# Substitutions in a nanobody designed against a Rho-binding antiterminator

The target is a Rho-binding antiterminator from Cyanobacteriota, possibly a single domain of it.

Target sequence: MDDYYLVDCGFHDQLEALATLRQICQISYRTVTGEVVEVQDQIVDVYAANHADFLKLKNGTEIRLDRLISVNGNPTRLAS

Starting nanobody (VHH), numbered sequentially along the chain: EVQLQASGGGFVQPGGSLRLSCAASGSTISNKIIGWFRQAPGKEREFVSAITPAEFNESYYADSVKGRFTISRDNSKNTVYLQMNSLRAEDTATYYCAPVLSKRYGYGYGYWGQGTQVTVSS

Predicted complex (target, then binder):
Amino acid sequence: MDDYYLVDCGFHDQLEALATLRQICQISYRTVTGEVVEVQDQIVDVYAANHADFLKLKNGTEIRLDRLISVNGNPTRLAS
Amino acid sequence: EVQLQASGGGFVQPGGSLRLSCAASGSTISNKIIGWFRQAPGKEREFVSAITPAEFNESYYADSVKGRFTISRDNSKNTVYLQMNSLRAEDTATYYCAPVLSKRYGYGYGYWGQGTQVTVSS
Repeated sequence: MDDYYLVDCGFHDQLEALATLRQICQISYRTVTGEVVEVQDQIVDVYAANHADFLKLKNGTEIRLDRLISVNGNPTRLAS
Repeated sequence: EVQLQASGGGFVQPGGSLRLSCAASGSTISNKIIGWFRQAPGKEREFVSAITPAEFNESYYADSVKGRFTISRDNSKNTVYLQMNSLRAEDTATYYCAPVLSKRYGYGYGYWGQGTQVTVSS
């Protein structure tokens, strides 16, 4: 839970494409307290910080990639 | 480095159909996100459609083409298609295909190429 797990490179590429294409996505993720949240919003950036990767939504929310559950019905995949 | 070639454009009457092809060489595109874009004279290049690798099974469309255009992929031919139906005068543009690149390799689109002209007029 504290350790960051890399997501699959294909999944990561999909997120960057969605940010580039400015598409509204259905996103499911876990908060840091473990609560499951669903949102429909645009991904406006995908970036690296503090040895982890994040995405940023248009509404200002920032999500560590390994806390994503699914994007547009596609479950998050970890690299290993 | 992957090279993409758009083809299949032409002249068509309103209400007509065309199928564009985006053929890849140099490497496979089965694992790449491929987008179609268009630019009419005097306008900025705009997004038309994109398709993910088969494992993600997603297709995206600009609102202006939703319900009329269909993007598809044939990995055996290393090619992406754009089926354009119910064409309108406002669809007149040069159409380009490009890979959607990750931030690690520079955000944005790869090599644009020459594109293919689609002209919709009576």

All structures and binding outcomes here are computed by a model, not measured.

## Design 1: arginine 104 to serine

The starting nanobody is the first baseline. Its CDR3 residue Arg104, which only grazes the target's Glu16, becomes serine.

The model suggests that this leaves affinity about where it was, and the baseline stands. Ser104 hydrogen-bonds to Glu16 through both backbone and side chain, but these bonds bring no evident gain.

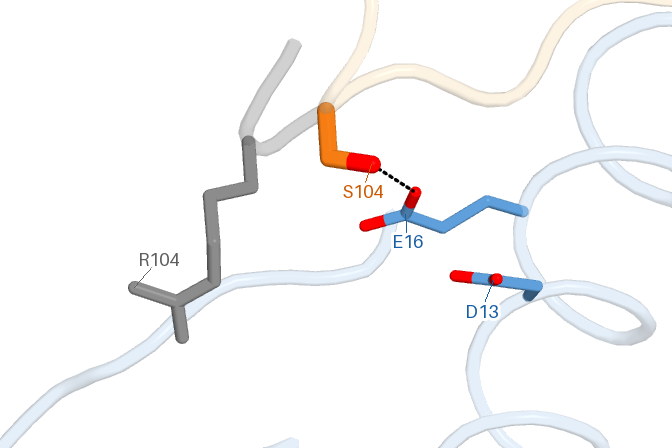
Arginine 104 to serine beside target Asp13 and Glu16, with the old side chain gray, the new one orange and target residues blue. Here and below, any dashes link polar atoms that lie close in one sampled model; the text counts only contacts that most of the models share.

## Design 2: threonine 52 to serine

Here CDR2's Thr52, in faint contact with target Gln14, is shortened to serine.

Predicted binding is essentially unaffected, so the baseline stays. Ser52 also just brushes Gln14, suggesting that the lost methyl group does little. Elsewhere, binder Tyr60 switches its hydrogen bond from target Asn72 to Gln14.

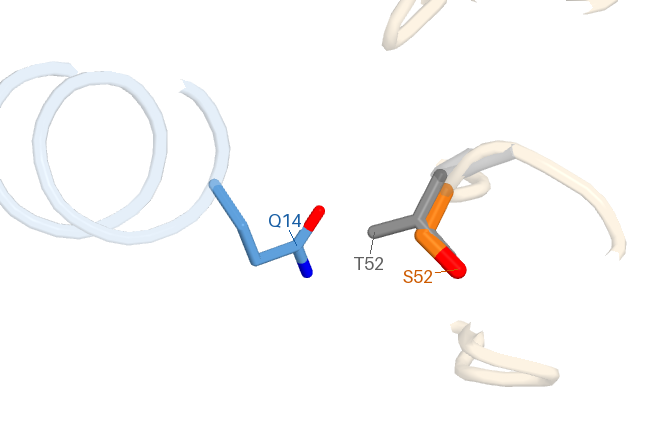
Threonine 52 to serine, with target Gln14.

## Design 3: serine 102 to phenylalanine and tyrosine 107 to phenylalanine

Both CDR3 residues lie against target Glu16, and Tyr107 also hydrogen-bonds to the backbone of target Val46.

Making both phenylalanine is expected to lower affinity, and neither is kept. The model cannot place this binder reliably. Nonpolar rings may suit the acidic surroundings poorly, but the two effects cannot be separated.

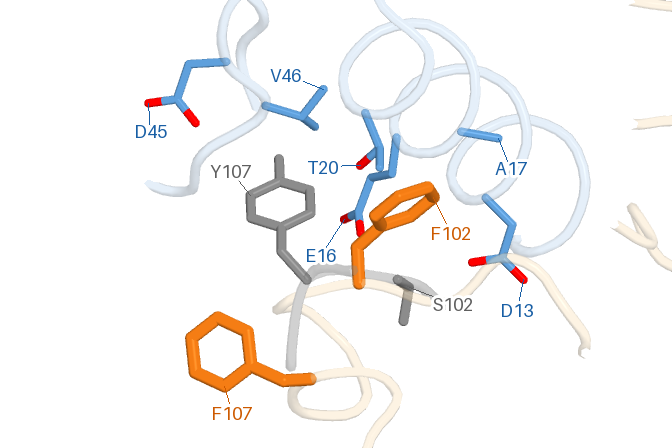
Serine 102 and tyrosine 107 to phenylalanine, with target Asp13, Glu16, Ala17, Thr20, Asp45 and Val46.

## Design 4: isoleucine 33 to arginine

Ile33, in CDR1, rests on Gln14 and Ala17 of a target helix. It is replaced by arginine.

The model suggests weaker binding, and the baseline holds. No dependable bound arrangement emerges. A long, charged side chain is probably hard to accommodate so close to the helix.

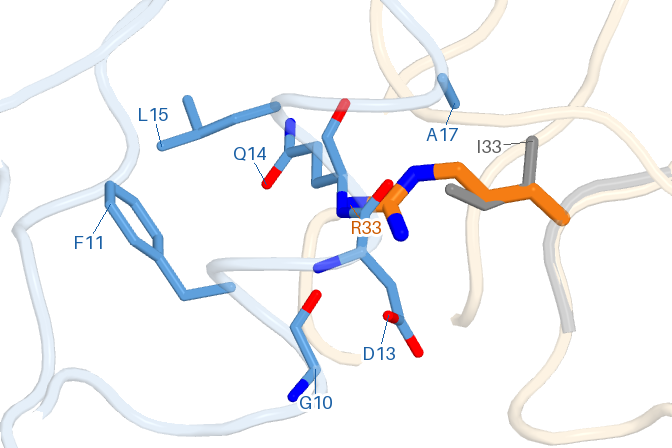
Isoleucine 33 to arginine, laid onto the baseline's pose, with target Gly10, Phe11, Asp13, Gln14, Leu15 and Ala17.

## Design 5: isoleucine 33 to valine

The same Ile33, against target Gln14 and Ala17, is now trimmed to valine.

Predicted binding is greatly enhanced, and this becomes the baseline. Val33 packs against Ala17 alone. Binder Ser102, Lys103 and Tyr107 gain hydrogen bonds to target Thr20, while Lys103 loses those to target Glu16 and Val46. The smaller side chain may let the binder settle more comfortably on the helix.

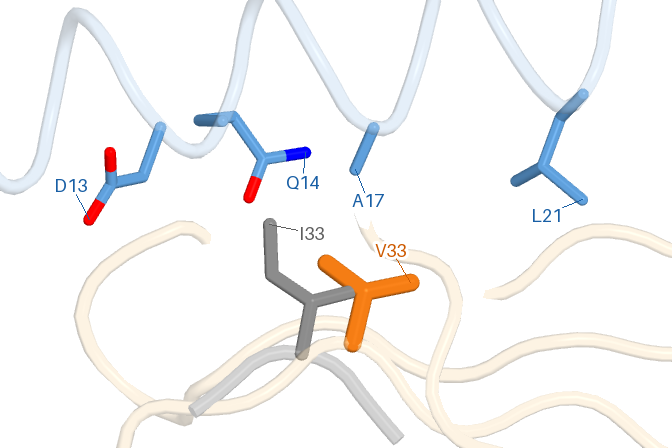
Isoleucine 33 to valine, with target Asp13, Gln14, Ala17 and Leu21.

## Design 6: threonine 28 to serine

CDR1's Thr28 has no lasting contact with the target and is changed to serine.

This is expected to leave affinity about intact, and it is not carried forward. Ser28 also stays clear of the target, which likely explains the indifference.

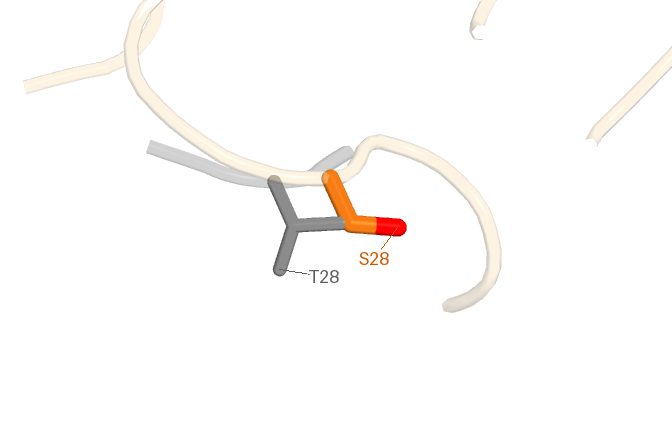
Threonine 28 to serine, with no target residue near enough to draw.

## Design 7: valine 33 to threonine and threonine 52 to serine

In the baseline, binder Val33 packs against target Ala17, and binder Thr52 against target Gln14.

The model suggests that the pair leaves affinity much higher, and both enter the baseline. Thr33 lightly touches target Gln14, Ala17 and Leu21, and Ser52 skims Gln14. Binder Glu58 gains hydrogen bonds to the target's loop residues Asn72 and Asn74. Small polar side chains may give CDR2 room to reach that loop. Ser52 alone was neutral on an earlier baseline, but neither substitution is isolated on this one.

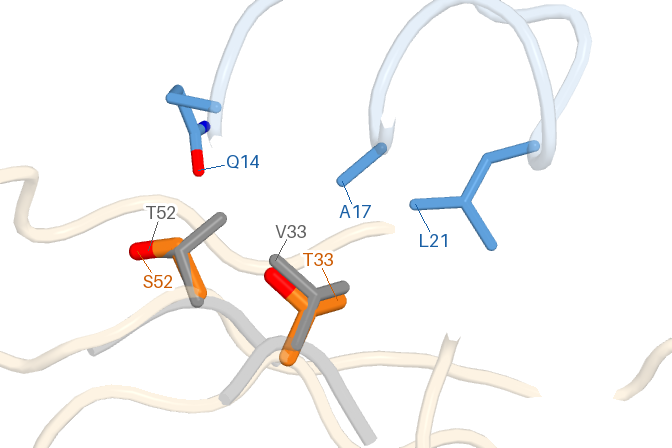
Valine 33 to threonine and threonine 52 to serine, with target Gln14, Ala17 and Leu21.

## Design 8: serine 52 to arginine and glutamate 55 to serine

Here two CDR2 positions are examined. Ser52 grazes target Gln14, while Glu55 forms a salt bridge with target Arg77 and sits near the like-charged target Asp8.

Predicted binding is sharply diminished, and the baseline is retained. The model finds no convincing placement. Crowding by Arg52, loss of the salt bridge, or both could be responsible.

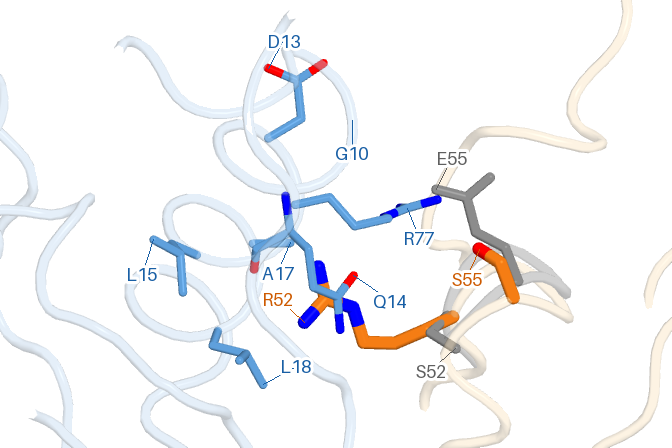
Serine 52 to arginine and glutamate 55 to serine, laid onto the baseline's pose, with target residues including Gln14 and Arg77.

## Design 9: phenylalanine 56 to leucine

CDR2's Phe56 spans target Gly10, Phe11, Gln14, Asn74 and Arg77, and its backbone hydrogen-bonds to Asn74. It becomes leucine.

The substitution is expected to lower affinity greatly and is dropped. Leu56 reaches only Gln14. Hydrophobicity alone seems insufficient: a broad, flat ring can cover the surface between helix and loop, which the smaller branched chain apparently cannot.

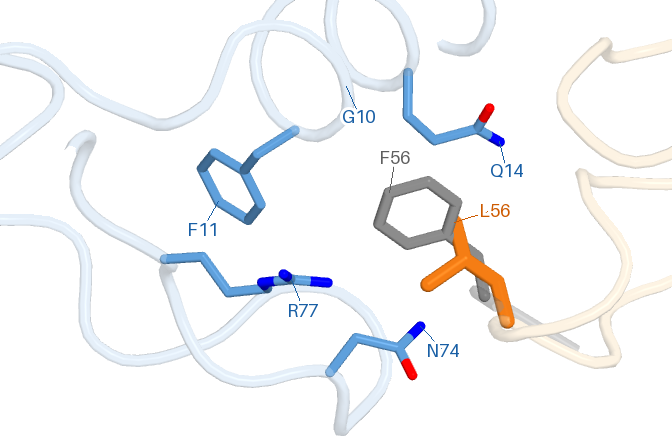
Phenylalanine 56 to leucine, with target Gly10, Phe11, Gln14, Asn74 and Arg77.

## Design 10: tyrosine 107 to glycine

CDR3's Tyr107 lies against target Glu16, Ala19, Thr20 and Asp45, with hydrogen bonds to Asp45 and the Val46 backbone. Glycine removes the side chain entirely.

The model suggests higher affinity, making this the new baseline. Gly107 has no stable contact, but binder Arg104 gains a salt bridge with target Asp13, and binder Glu58 a hydrogen bond to target Gln14. Less bulk and a more flexible backbone may let CDR3 reposition. A residue with extensive contacts is not necessarily helping.

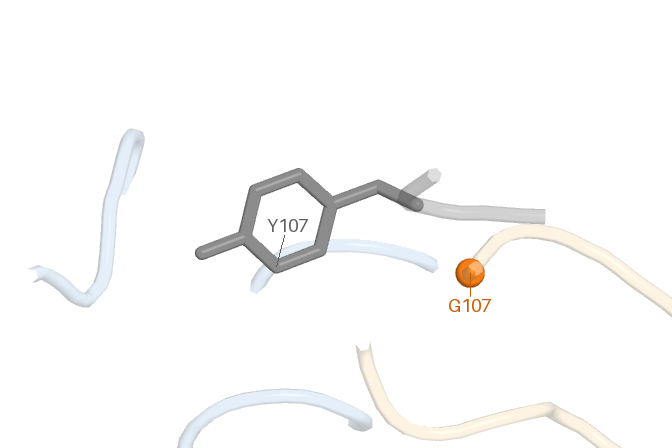
Tyrosine 107 to glycine, with the old binder laid onto the new pose and no target residue near enough to draw.

## Design 11: serine 102 to histidine and tyrosine 109 to leucine

In CDR3, Ser102 brushes target Asp13 and Glu16. Tyr109 rests on target Thr20 and hydrogen-bonds to its backbone.

Predicted binding is diminished by the pair, so the baseline stays. His102 packs against Asp13 and hydrogen-bonds to it, but binder Arg104 loses its salt bridge there, and Leu109 falls out of contact. Competition for Asp13 and the lost hold on Thr20 could each contribute.

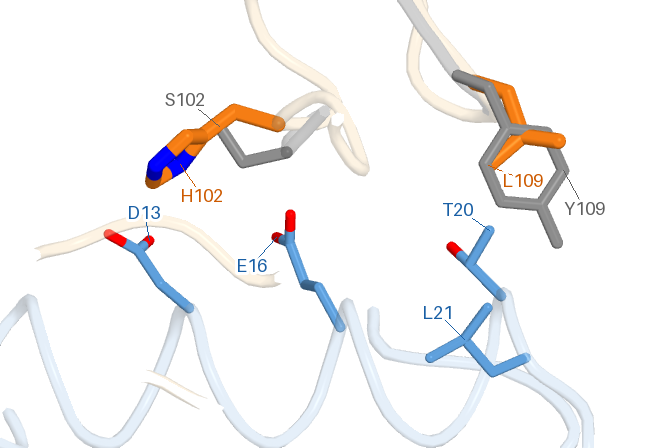
Serine 102 to histidine and tyrosine 109 to leucine, with target Asp13, Glu16, Thr20 and Leu21.

## Design 12: phenylalanine 56 to tyrosine and tyrosine 109 to tryptophan

Binder Phe56 covers target Gly10, Phe11, Gln14 and Asn74, while binder Tyr109 holds target Thr20. Each is given a larger aromatic side chain.

Together they are expected to lower affinity substantially, and neither is kept. Tyr56 hydrogen-bonds to the Gly10 and Phe11 backbones, but the bond to Asn74 disappears. Trp109 packs against target Thr20 and Leu21 without the former hydrogen bond. The extra bulk may shift the fit, though either substitution could be the cause.

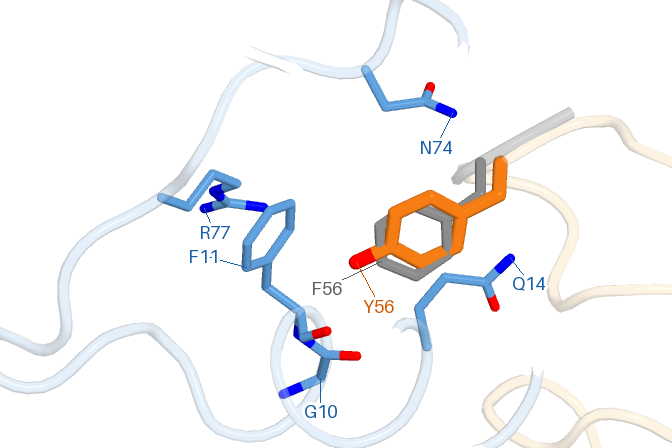
Phenylalanine 56 to tyrosine, with target Gly10, Phe11, Gln14, Asn74 and Arg77.

## Design 13: phenylalanine 56 to lysine and lysine 103 to serine

Binder Phe56, over the target patch around Phe11, changes along with CDR3's Lys103. That lysine forms a salt bridge with Asp45 on a target strand and hydrogen-bonds to target Glu16 and the Val46 backbone.

The model suggests far weaker binding, and the baseline stands. The complex cannot be modelled with confidence. Removing the aromatic ring and the charge pair together plausibly loosens two separate anchors.

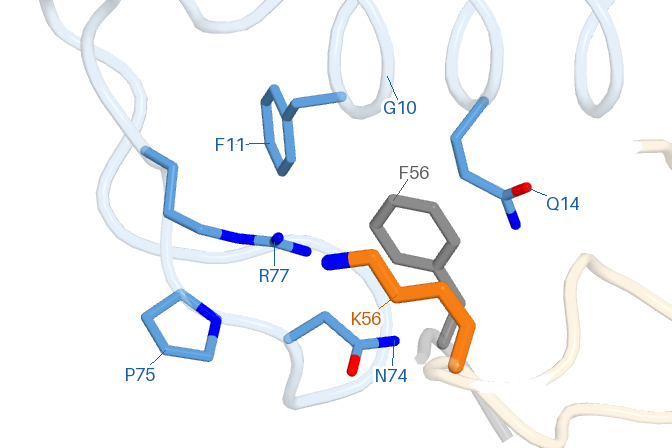
Phenylalanine 56 to lysine, laid onto the baseline's pose, with target Gly10, Phe11, Gln14, Asn74, Pro75 and Arg77.

## Design 14: arginine 104 to lysine and tyrosine 109 to threonine

Here the binder residues examined are Arg104, salt-bridged to target Asp13, and Tyr109, hydrogen-bonded to target Thr20.

Predicted binding is reduced, and the pair is set aside. Lys104 preserves the salt bridge, whereas Thr109 no longer holds the target. The contacts point toward the lost tyrosine, although this design does not isolate it.

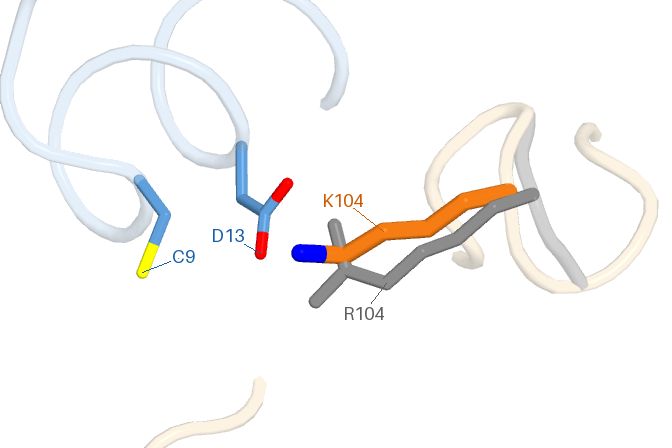
Arginine 104 to lysine, with target Cys9 and Asp13.

## Design 15: alanine 50 to isoleucine and glutamate 58 to histidine

In CDR2, Ala50 sits against target Leu21, and Glu58 hydrogen-bonds to target Gln14, Asn72 and Asn74.

The two substitutions are expected to lower affinity greatly, leaving the baseline in place. Ile50 still meets Leu21, but His58 bonds only to Asn74, and binder Phe56 loses its hold on that residue. Histidine may be a poor stand-in for a carboxylate among these amides, and the bulkier Ile50 may also displace its neighbours.

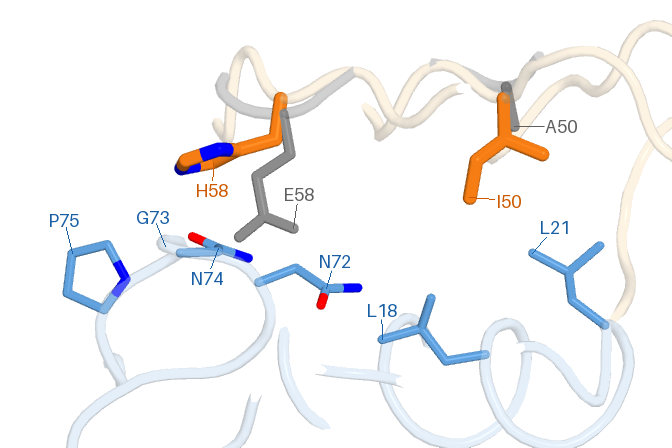
Alanine 50 to isoleucine and glutamate 58 to histidine, with the old binder laid onto the new pose and target residues including Leu21, Asn72 and Asn74.

## Design 16: glutamate 58 to threonine and glycine 108 to threonine

Binder Glu58 links target Gln14, Asn72 and Asn74, while CDR3's Gly108 only skims target Thr20.

The model suggests that threonine at both positions leaves affinity much lower, and neither is adopted. Thr58 bonds only to Asn74, and Thr108 packs against Thr20. Framework residue Tyr60 loses its contacts with target Gln14 and Leu21. Threonine is probably too short to replace Glu58, though restricting the backbone at position 108 may matter too.

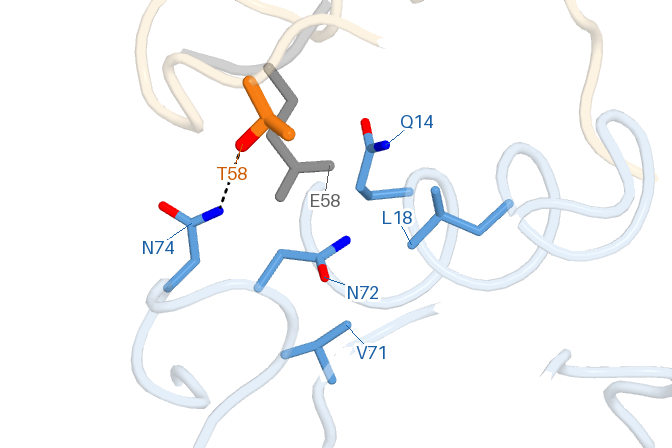
Glutamate 58 to threonine, with target Gln14, Leu18, Val71, Asn72 and Asn74.

## The final design

Design 10 is the best overall, with predicted binding far stronger than the start and a confidently modelled interface. It carries isoleucine 33 to threonine, threonine 52 to serine and tyrosine 107 to glycine.

Final sequence: EVQLQASGGGFVQPGGSLRLSCAASGSTISNKTIGWFRQAPGKEREFVSAISPAEFNESYYADSVKGRFTISRDNSKNTVYLQMNSLRAEDTATYYCAPVLSKRYGGGYGYWGQGTQVTVSS

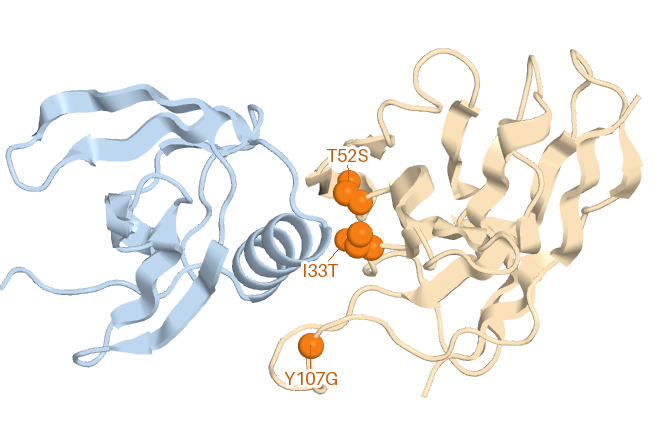
The final complex, with the target pale blue, the binder pale orange and side chains that differ from the start as orange spheres.

## What the predictions favor against this target

The predictions favor close packing along the target's helical surface from Gly10 to Leu21. Binder Phe47, Ala50, Tyr60 and Val100 surround target Leu21, and a small residue at binder position 33, valine or threonine, suits target Ala17. Binder position 56 favors phenylalanine over the target's Gly10, Phe11, Gln14 and Asn74, as the large predicted loss with leucine shows.

Around this core, the favored design matches the target's polar groups. Binder Glu58 accepts hydrogen bonds from target Gln14, Asn72 and Asn74, and binder Glu55 pairs with target Arg77. Positive side chains at binder positions 103 and 104 meet target Asp45 and Asp13, and binder Tyr109 bonds to the target's Thr20 backbone. Designs replacing Glu55, Glu58, Lys103 or Tyr109 all fare worse in the model, but always with a second substitution, so each residue's share is uncertain.

The predictions argue against bulk at binder positions 33 and 107 and, less certainly, at 50, 52 and 102. Every predicted gain involves making a side chain smaller, while the aromatic and charged anchors stay in place.